# Side-chain replacements in an antibody Fv against a YafO family toxin

The target is a type II toxin-antitoxin system YafO family toxin from Proteus.

Target sequence: MTQISIHPDIEYKTIANEYAHLLKLWKEDNILSNYLGSNGRWENNAKLCQSLISKIHIRMPLEPGWNKKIPQIQRKSNHYLVCCQHWLYPNRYQIIAIMSPNAHEIAKTSFLAVLEKRAEEFQNNF

Starting heavy (HC) and light (LC) variable domains, each numbered sequentially: VH: QVQLQESGPGLVKPSQTLSLTCSFSGFSLTTSDYSVGWIRQPSGKGLEWLAHINYEDEKHYNPSLKSRLTISKDTSKNQVSLKITSVTAADTAVYFCARWDNMLYHYDSWGQGTLVTVSS VL: DIQMTQSTSSLSASVGDRVTITCRASQSIITFLNWYQQKPGKAVKLLIYWAYYLQSGVPSRFSGSGSGTDYTLTISSLQQEDFATYFCQQFYAIPITFGQGTKLEIK

This is the structural model for those sequences.
Amino acid sequence: MTQISIHPDIEYKTIANEYAHLLKLWKEDNILSNYLGSNGRWENNAKLCQSLISKIHIRMPLEPGWNKKIPQIQRKSNHYLVCCQHWLYPNRYQIIAIMSPNAHEIAKTSFLAVLEKRAEEFQNNF
Amino acid sequence: QVQLQESGPGLVKPSQTLSLTCSFSGFSLTTSDYSVGWIRQPSGKGLEWLAHINYEDEKHYNPSLKSRLTISKDTSKNQVSLKITSVTAADTAVYFCARWDNMLYHYDSWGQGTLVTVSS
Amino acid sequence: DIQMTQSTSSLSASVGDRVTITCRASQSIITFLNWYQQKPGKAVKLLIYWAYYLQSGVPSRFSGSGSGTDYTLTISSLQQEDFATYFCQQFYAIPITFGQGTKLEIK
């Protein structure tokens, strides 16, 4: 059974709480919301990739959701829901950040070190 | 303390342009935290959203009215203005300005409203 | 445009009653819905945001619930100061739209 938790220091806590339900439906039941988009594993950042951190492109409120006919891999935006999967318990995930607005620019900053720290905290919680 | 106050002409003749000003205090449009919007309410009816403006001058309009609406701001005076062109009796309403929280997506503070009557 | 329907335009109740006001969206809006209170001659007041979160300074007798298309505002024990009109508002898509309002009248 998929378990989604939310990092206690997260930005946009209300969005994280509500989008956790969308993430659970996708991970557990393969029901993809039109507010969830392309899922990247940070392949060009070894530390984030090794920490099992993913970025999921999302739509924000007041933006139209993606047309359901658009394949998930093509759903790109400048807002990321960032989660990590537990290394020992593969059914456990934590939403560790909402990067918005300008997620692409934030991803070029020291904020990536915040992601690494939050993921480490989650990975060490059994 | 956050406060918003609308000012307007009270009475406008059909076909003229309605101009409204929102003066606010306790916050400013200098960061991404807030937008200011306009909402109207005809007598005995529901609320109709008109427009938003944020600190970067990004504007969103109700598409049904977009051709007649212009929203603008003066950040240094803490003012936001709305113009509605070619008014008719259907534009008679109480006009509200309100602060929109860009992180929580709600109007958390409203002015008291100002009545505008369109009449010949 | 997303239509927000409050099927009851006026509702009468007595002080102490439990009152439920409903709001239906023309499509799923997830939980992107707020509730407001309007009294004559007063500024509109935010009560509930994101369907369930109570705004600061709002009495705990107010609560919200729902998801998808169907939402409710509940007043657990009606007080005389709760006489007002209540509006739901979606923020799923532009234009922002409001329900037509439910006027709560105290018997």
């Amino acid at each position: 059974m998929t378990q989604i938790s939310i990092h206690p220091d997260i930005e946009y806590k209300t969005i994280a709480n509500e989008y956790a339900h969308l993430l659970k439906l996708w991970k557990e039941d393969n029901i993809l919301s039109n507010y969830l988009g392309s899922n990247g594993r940070w392949e060009n950042n070894a530390k984030l990739c090794q920490s099992l951190i993913s970025k999921i492109h999302i739509r924000m409120p007041l933006e139209p959701g993606w047309n359901k006919k658009i394949p998930q891999i093509q759903r790109k935006s400048n807002h990321y829901l960032v989660c990590c999967q537990h290394w020992l318990y593969p059914n456990r995930y934590q939403i560790i950040a909402i990067m918005s607005p300008n997620a692409h620019e934030i991803a070029k900053t020291s904020f990536l070190a915040v992601l690494e720290k939050r993921a480490e905290e989650f990975q060490n919680n059994f | 303390q956050v406060q918003l106050q609308e000012s307007g002409p009270g009475l406008v003749k059909p076909s003229q342009t309605l101009s409204l000003t929102c003066s606010f205090s306790g916050f400013s449009l200098t960061t991404s935290d807030y937008s200011v919007g306009w909402i109207r309410q005809p007598s005995g009816k529901g609320l109709e959203w008109l427009a938003h403006i944020n600190y970067e001058d990004e504007k969103h309009y109700n598409p049904s009215l977009k051709s007649r609406l212009t929203i603008s701001k003066d950040t240094s005076k803490n003012q936001v203005s709305l113009k509605i062109t070619s008014v008719t009796a259907a534009d008679t309403a109480v006009y509200f300005c309100a602060r929109w929280d860009n992180m929580l997506y709600h109007y958390d503070s409203w002015g008291q409203g100002t009545l505008v009557t369109v009449s010949s | 445009d997303i239509q927000m329907t409050q099927s009851t335009s006026s509702l009468s109740a007595s002080v102490g009653d439990r009152v439920t006001i409903t709001c239906r969206a023309s499509q799923s809006i997830i939980t992107f819905l707020n509730w407001y209170q309007q009294k004559p001659g007063k500024a509109v007041k935010l009560l509930i945001y994101w369907a369930y979160y109570l705004q600061s300074g709002v009495p705990s007798r107010f609560s919200g619930s729902g998801s998808g298309t169907d939402y409710t505002l509940t007043i657990s024990s009606l007080q005389q100061e709760d006489f007002a009109t209540y509006f739901c508002q979606q923020f799923y898509a532009i234009p922002i739209t409001f329900g037509q309002g439910t006027k709560l009248e105290i018997k």

All structures and outcomes here are computational predictions, and none comes from an experiment.

## LC Phe91 to Met

Modelling of LC Phe91 to Met indicates severely impaired binding. In the starting design, this CDR-L3 residue rests against target Pro61 and shares a backbone hydrogen bond with target Leu62. With methionine, no reliable bound arrangement emerges, suggesting that a flexible hydrophobic chain cannot stand in for the flat ring. The starting sequence remains the working design.

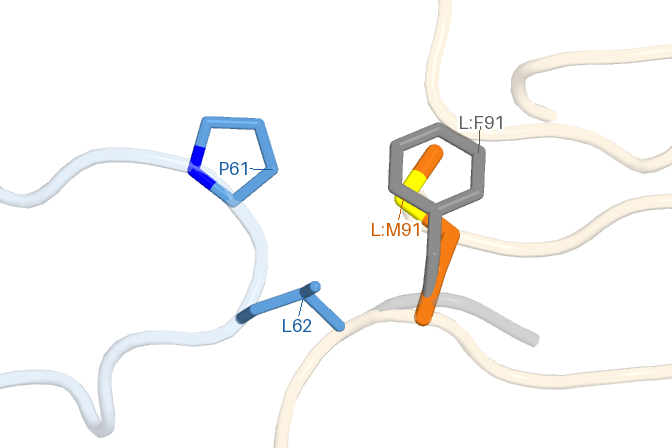
LC Phe91 to Met, with the old side chain in gray, the new one in orange, and target Pro61 and Leu62 in blue. These views use one predicted model apiece and draw its polar contacts as dashes; the text counts only contacts that most of the models share.

## LC Phe91 to Trp

The LC Phe91 to Trp variant is predicted to bind far worse and is set aside. Tryptophan still offers target Pro61 an aromatic face, yet the Fv cannot be placed with confidence. The double ring may be too large for the available space.

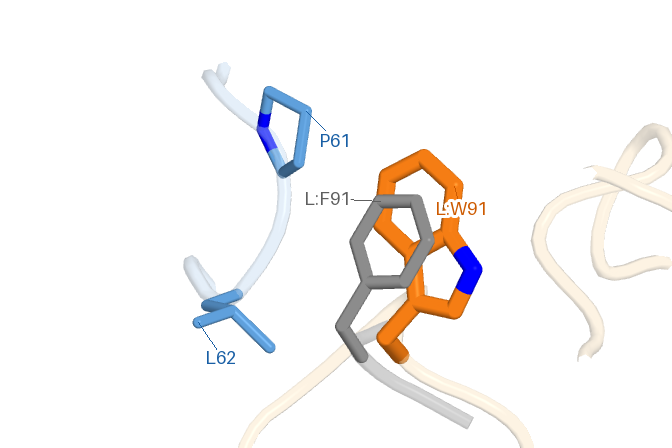
LC Phe91 to Trp, with target Pro61 and Leu62.

## LC Ile94 to Met

Applied to the working design, LC Ile94 to Met is predicted to be binding-neutral. Both side chains only graze target Leu62 from CDR-L3, so this exchange of similarly sized hydrophobic groups appears to change little. Isoleucine stays.

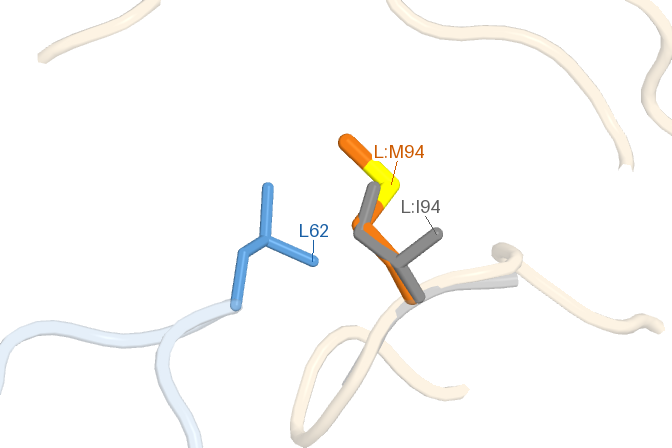
LC Ile94 to Met, with target Leu62.

## HC Tyr105 to Val

The prediction for HC Tyr105 to Val is greatly impaired binding. The CDR-H3 tyrosine lies against Pro61 and Leu62 in a target loop, whereas the valine variant has no dependable binding mode. A short, branched side chain probably cannot cover the same surface, and tyrosine is retained.

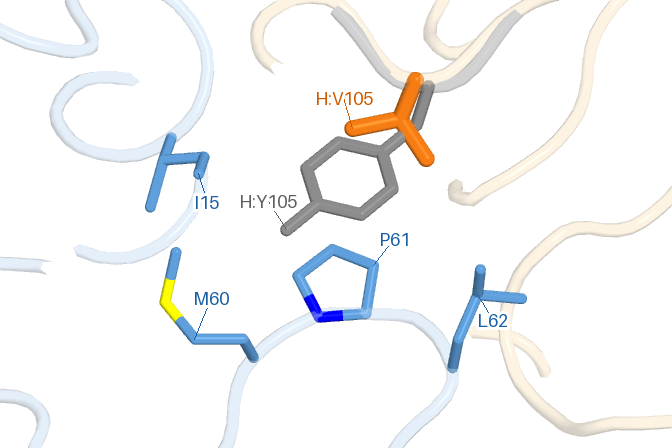
HC Tyr105 to Val, overlaid on the working design's pose, with target Ile15, Met60, Pro61 and Leu62.

## LC Trp50 to Tyr

The LC Trp50 to Tyr variant is expected to bind much worse and is dropped. From CDR-L2, tryptophan spans the target's helical residues Thr14, Ile15 and Glu18 and its loop residue Pro61. With tyrosine the complex becomes uncertain, plausibly because a single ring cannot bridge helix and loop.

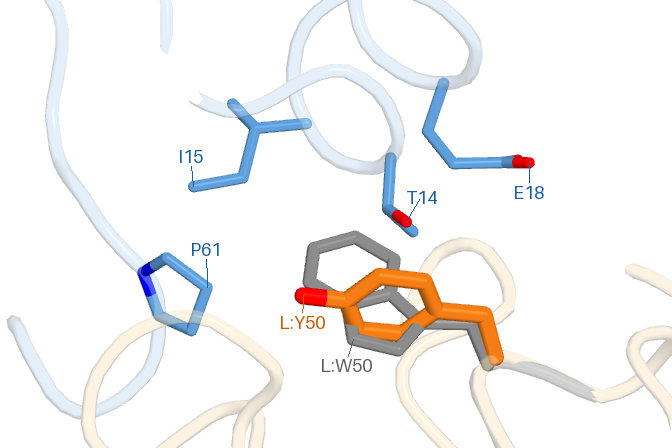
LC Trp50 to Tyr, overlaid on the working design's pose, with target Thr14, Ile15, Glu18 and Pro61.

## LC Tyr52 to Lys

In the working design, LC Tyr52 to Lys favors predicted binding. The CDR-L2 tyrosine makes only marginal contact with target Glu18, while lysine forms a salt bridge with it. Neighboring LC Tyr53 also gains packing against that glutamate. Pairing a positive charge with the carboxylate likely explains the gain, and LC Lys52 is carried forward.

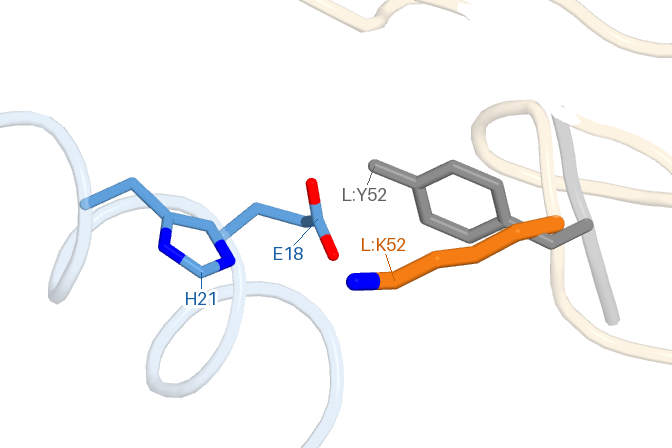
LC Tyr52 to Lys, with target Glu18 and His21.

## LC Phe91 to Tyr

Model output for LC Phe91 to Tyr shows sharply impaired binding. The replacement adds only a hydroxyl to the ring that meets target Pro61, yet it leaves no well-defined complex. The site may lack either room or a hydrogen-bond partner for that group. Phenylalanine is kept.

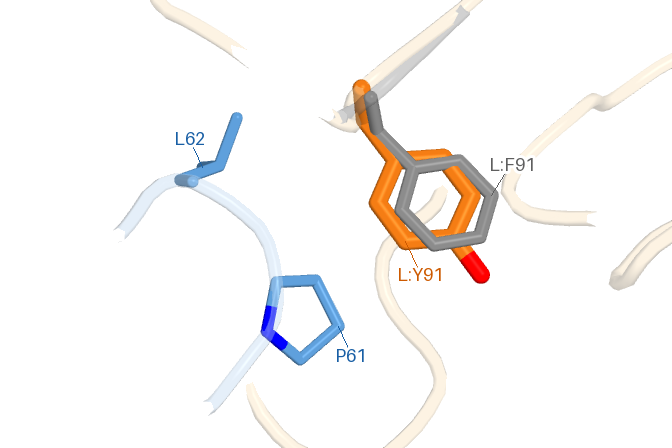
LC Phe91 to Tyr, overlaid on the working design's pose, with target Pro61 and Leu62.

## LC Tyr53 to Val

The LC Tyr53 to Val variant is predicted to bind worse and is not adopted. This CDR-L2 tyrosine lies against target Thr14 and Glu18 and hydrogen-bonds to the latter. Valine, shorter and without a polar group, holds no consistent target contact. LC Ile94 settles against target Leu62 in this variant, but apparently does not compensate.

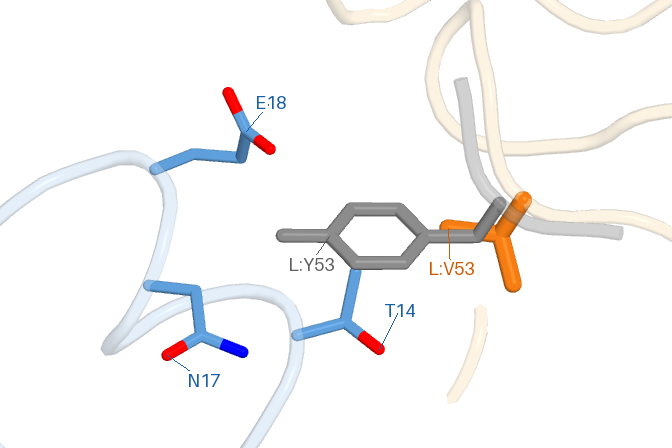
LC Tyr53 to Val, with target Thr14, Asn17 and Glu18.

## HC Tyr105 to Glu

Applied to the working design, HC Tyr105 to Glu strongly disfavors modelled binding. The ring covering target Pro61 and Leu62 is lost, and the Fv finds no convincing placement. A carboxylate is a poor match for these nonpolar residues, although the similar result with valine suggests that losing the ring is damaging in itself. Tyrosine stays.

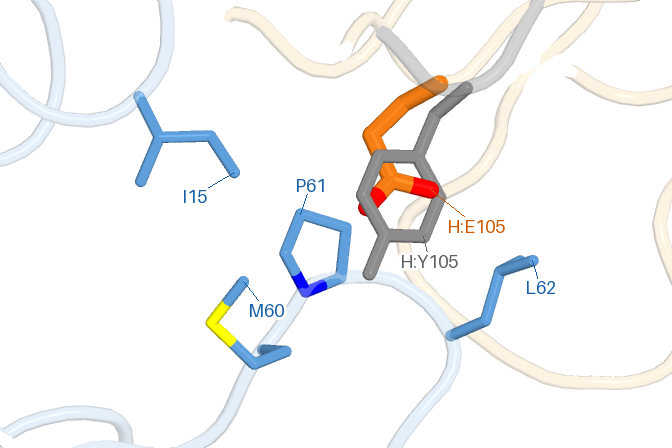
HC Tyr105 to Glu, with target Ile15, Met60, Pro61 and Leu62.

## LC Tyr92 to Lys

Modelling of LC Tyr92 to Lys indicates improved binding. At this CDR-L3 position, both residues lean on target Tyr35 and form a backbone hydrogen bond with target Leu62. Lysine's long hydrocarbon stem can lie along an aromatic ring, but the unchanged contacts do not explain the gain. LC Lys92 joins the working design.

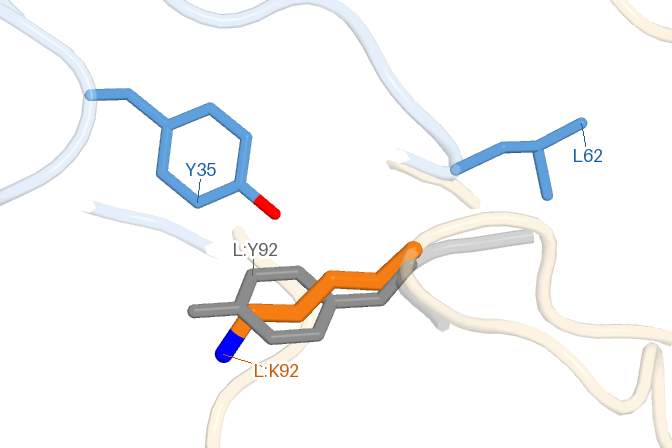
LC Tyr92 to Lys, with target Tyr35 and Leu62.

## LC Phe91 to Ile

The LC Phe91 to Ile variant is computed to bind far worse and is discarded. Its backbone hydrogen bond with target Leu62 survives, but the packing against target Pro61 disappears. Hydrophobicity alone thus seems insufficient without the shape of the phenyl ring.

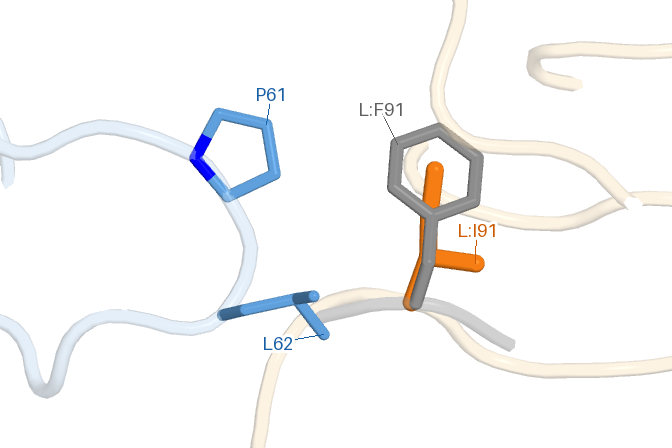
LC Phe91 to Ile, with target Pro61 and Leu62.

## LC Thr31 to Tyr

Introduced into the working design, LC Thr31 to Tyr heavily disfavors predicted binding. The CDR-L1 threonine hydrogen-bonds to target Glu18, which tyrosine merely brushes. Both carry a hydroxyl, but the long, rigid tyrosine probably holds its own out of position for the carboxylate. Threonine is retained.

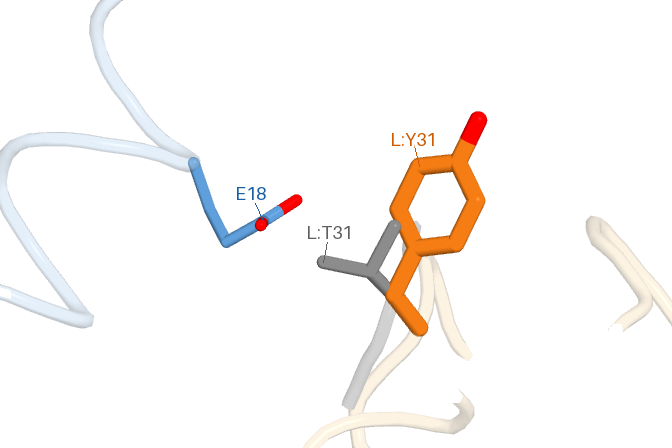
LC Thr31 to Tyr, with target Glu18.

## LC Phe91 to Gln

The prediction for LC Phe91 to Gln is much weaker binding. Like isoleucine, the polar glutamine preserves the backbone bond to target Leu62 and loses the contact with target Pro61, again pointing to the ring's importance. New packing between HC Tyr105 and target Met60 does not offset the loss, and the working design is unchanged.

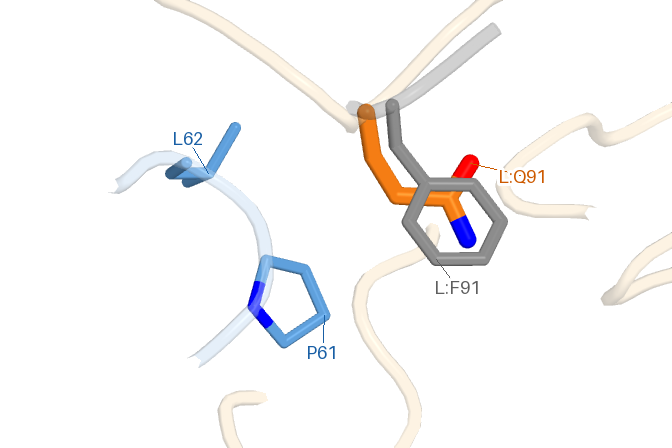
LC Phe91 to Gln, with target Pro61 and Leu62.

## LC Ile94 to Trp

The LC Ile94 to Trp variant is predicted to bind better. In the current working design, isoleucine already sits against target Leu62, and tryptophan keeps the same partner. Its broad ring may cover the leucine more fully, though no new target residue is engaged. LC Trp94 is carried forward.

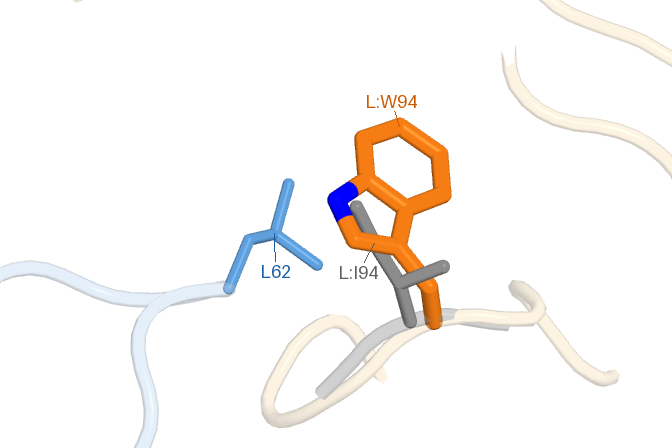
LC Ile94 to Trp, with target Leu62.

## LC Ile96 to Arg

Applied to the working design, LC Ile96 to Arg is expected to disfavor binding severely. This CDR-L3 isoleucine has no persistent target contact, yet arginine leaves the complex poorly defined. Direct contacts do not explain the result; a long, charged side chain may disturb the packing that supports the binding loops. Isoleucine is kept.

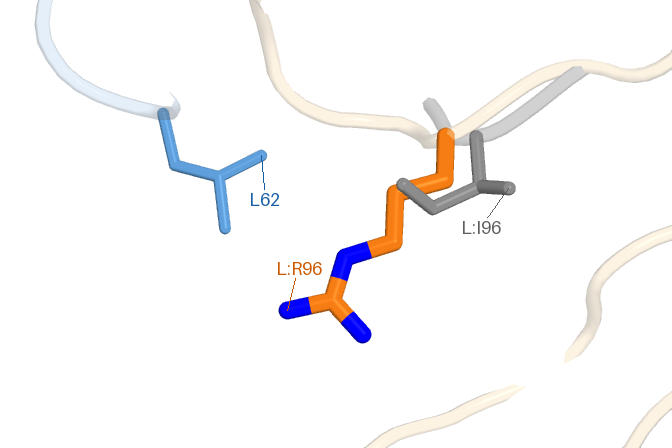
LC Ile96 to Arg, with target Leu62.

## LC Trp94 to Tyr

Model output for LC Trp94 to Tyr shows essentially unaltered binding. Either ring rests on target Leu62, suggesting that an aromatic face matters more here than its exact size. The working design keeps tryptophan.

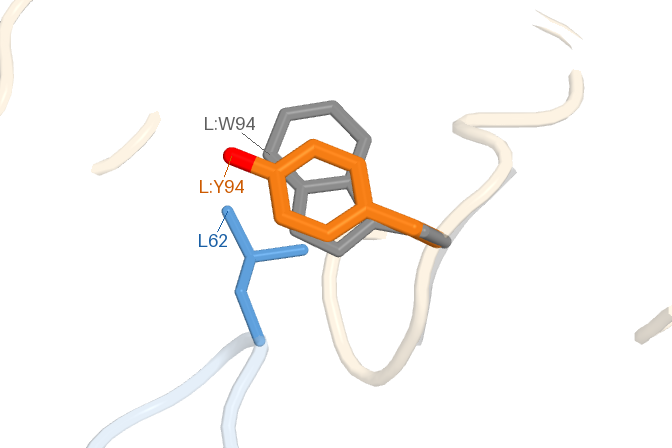
LC Trp94 to Tyr, with target Leu62.

## LC Lys52, Lys92 and Trp94 together

The best design overall combines LC Tyr52 to Lys, LC Tyr92 to Lys and LC Ile94 to Trp. It is predicted to bind far better than the starting design, and its interface is modelled with confidence. In this complex, LC Lys52 also hydrogen-bonds to target His21, while HC Leu104 and the framework residue LC Tyr49 both meet target Thr14.

Final sequences: VH: QVQLQESGPGLVKPSQTLSLTCSFSGFSLTTSDYSVGWIRQPSGKGLEWLAHINYEDEKHYNPSLKSRLTISKDTSKNQVSLKITSVTAADTAVYFCARWDNMLYHYDSWGQGTLVTVSS VL: DIQMTQSTSSLSASVGDRVTITCRASQSIITFLNWYQQKPGKAVKLLIYWAKYLQSGVPSRFSGSGSGTDYTLTISSLQQEDFATYFCQQFKAWPITFGQGTKLEIK

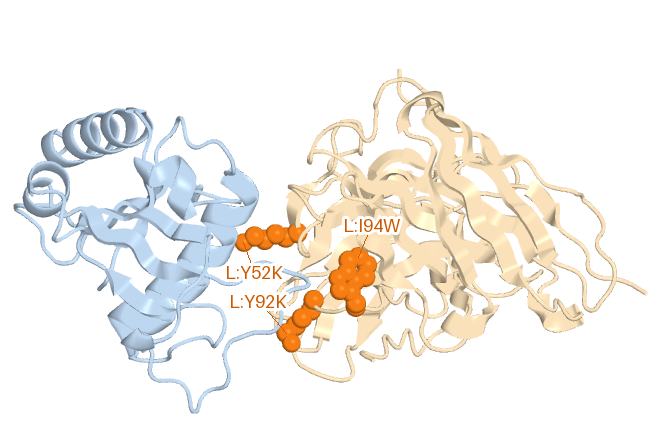
The final complex, with the target in pale blue, the binder in pale orange, and the side chains that differ from the start as orange spheres.

## What the target wants from a binder

The predictions favor aromatic cover over target Pro61 and Leu62. This comes from HC Tyr105, tryptophan or tyrosine at LC position 94, and specifically phenylalanine at LC position 91. The large ring of LC Trp50 links this loop patch to the target helix.

Around target Glu18, they favor well-placed polar groups: hydrogen bonds from LC Thr31 and LC Tyr53, and a positive charge from LC Lys52. Target Tyr35 is met by LC Ile30, LC Phe32 and LC position 92, where lysine is preferred to tyrosine for reasons the contacts leave open.

The predictions argue against trading the ring of HC Tyr105 for a small or acidic side chain, shrinking LC Trp50 or LC Tyr53, and putting a bulky ring at LC position 31. They also disfavor even close relatives of LC Phe91, and arginine at LC position 96, where a side chain with no lasting hold on the target still appears to matter.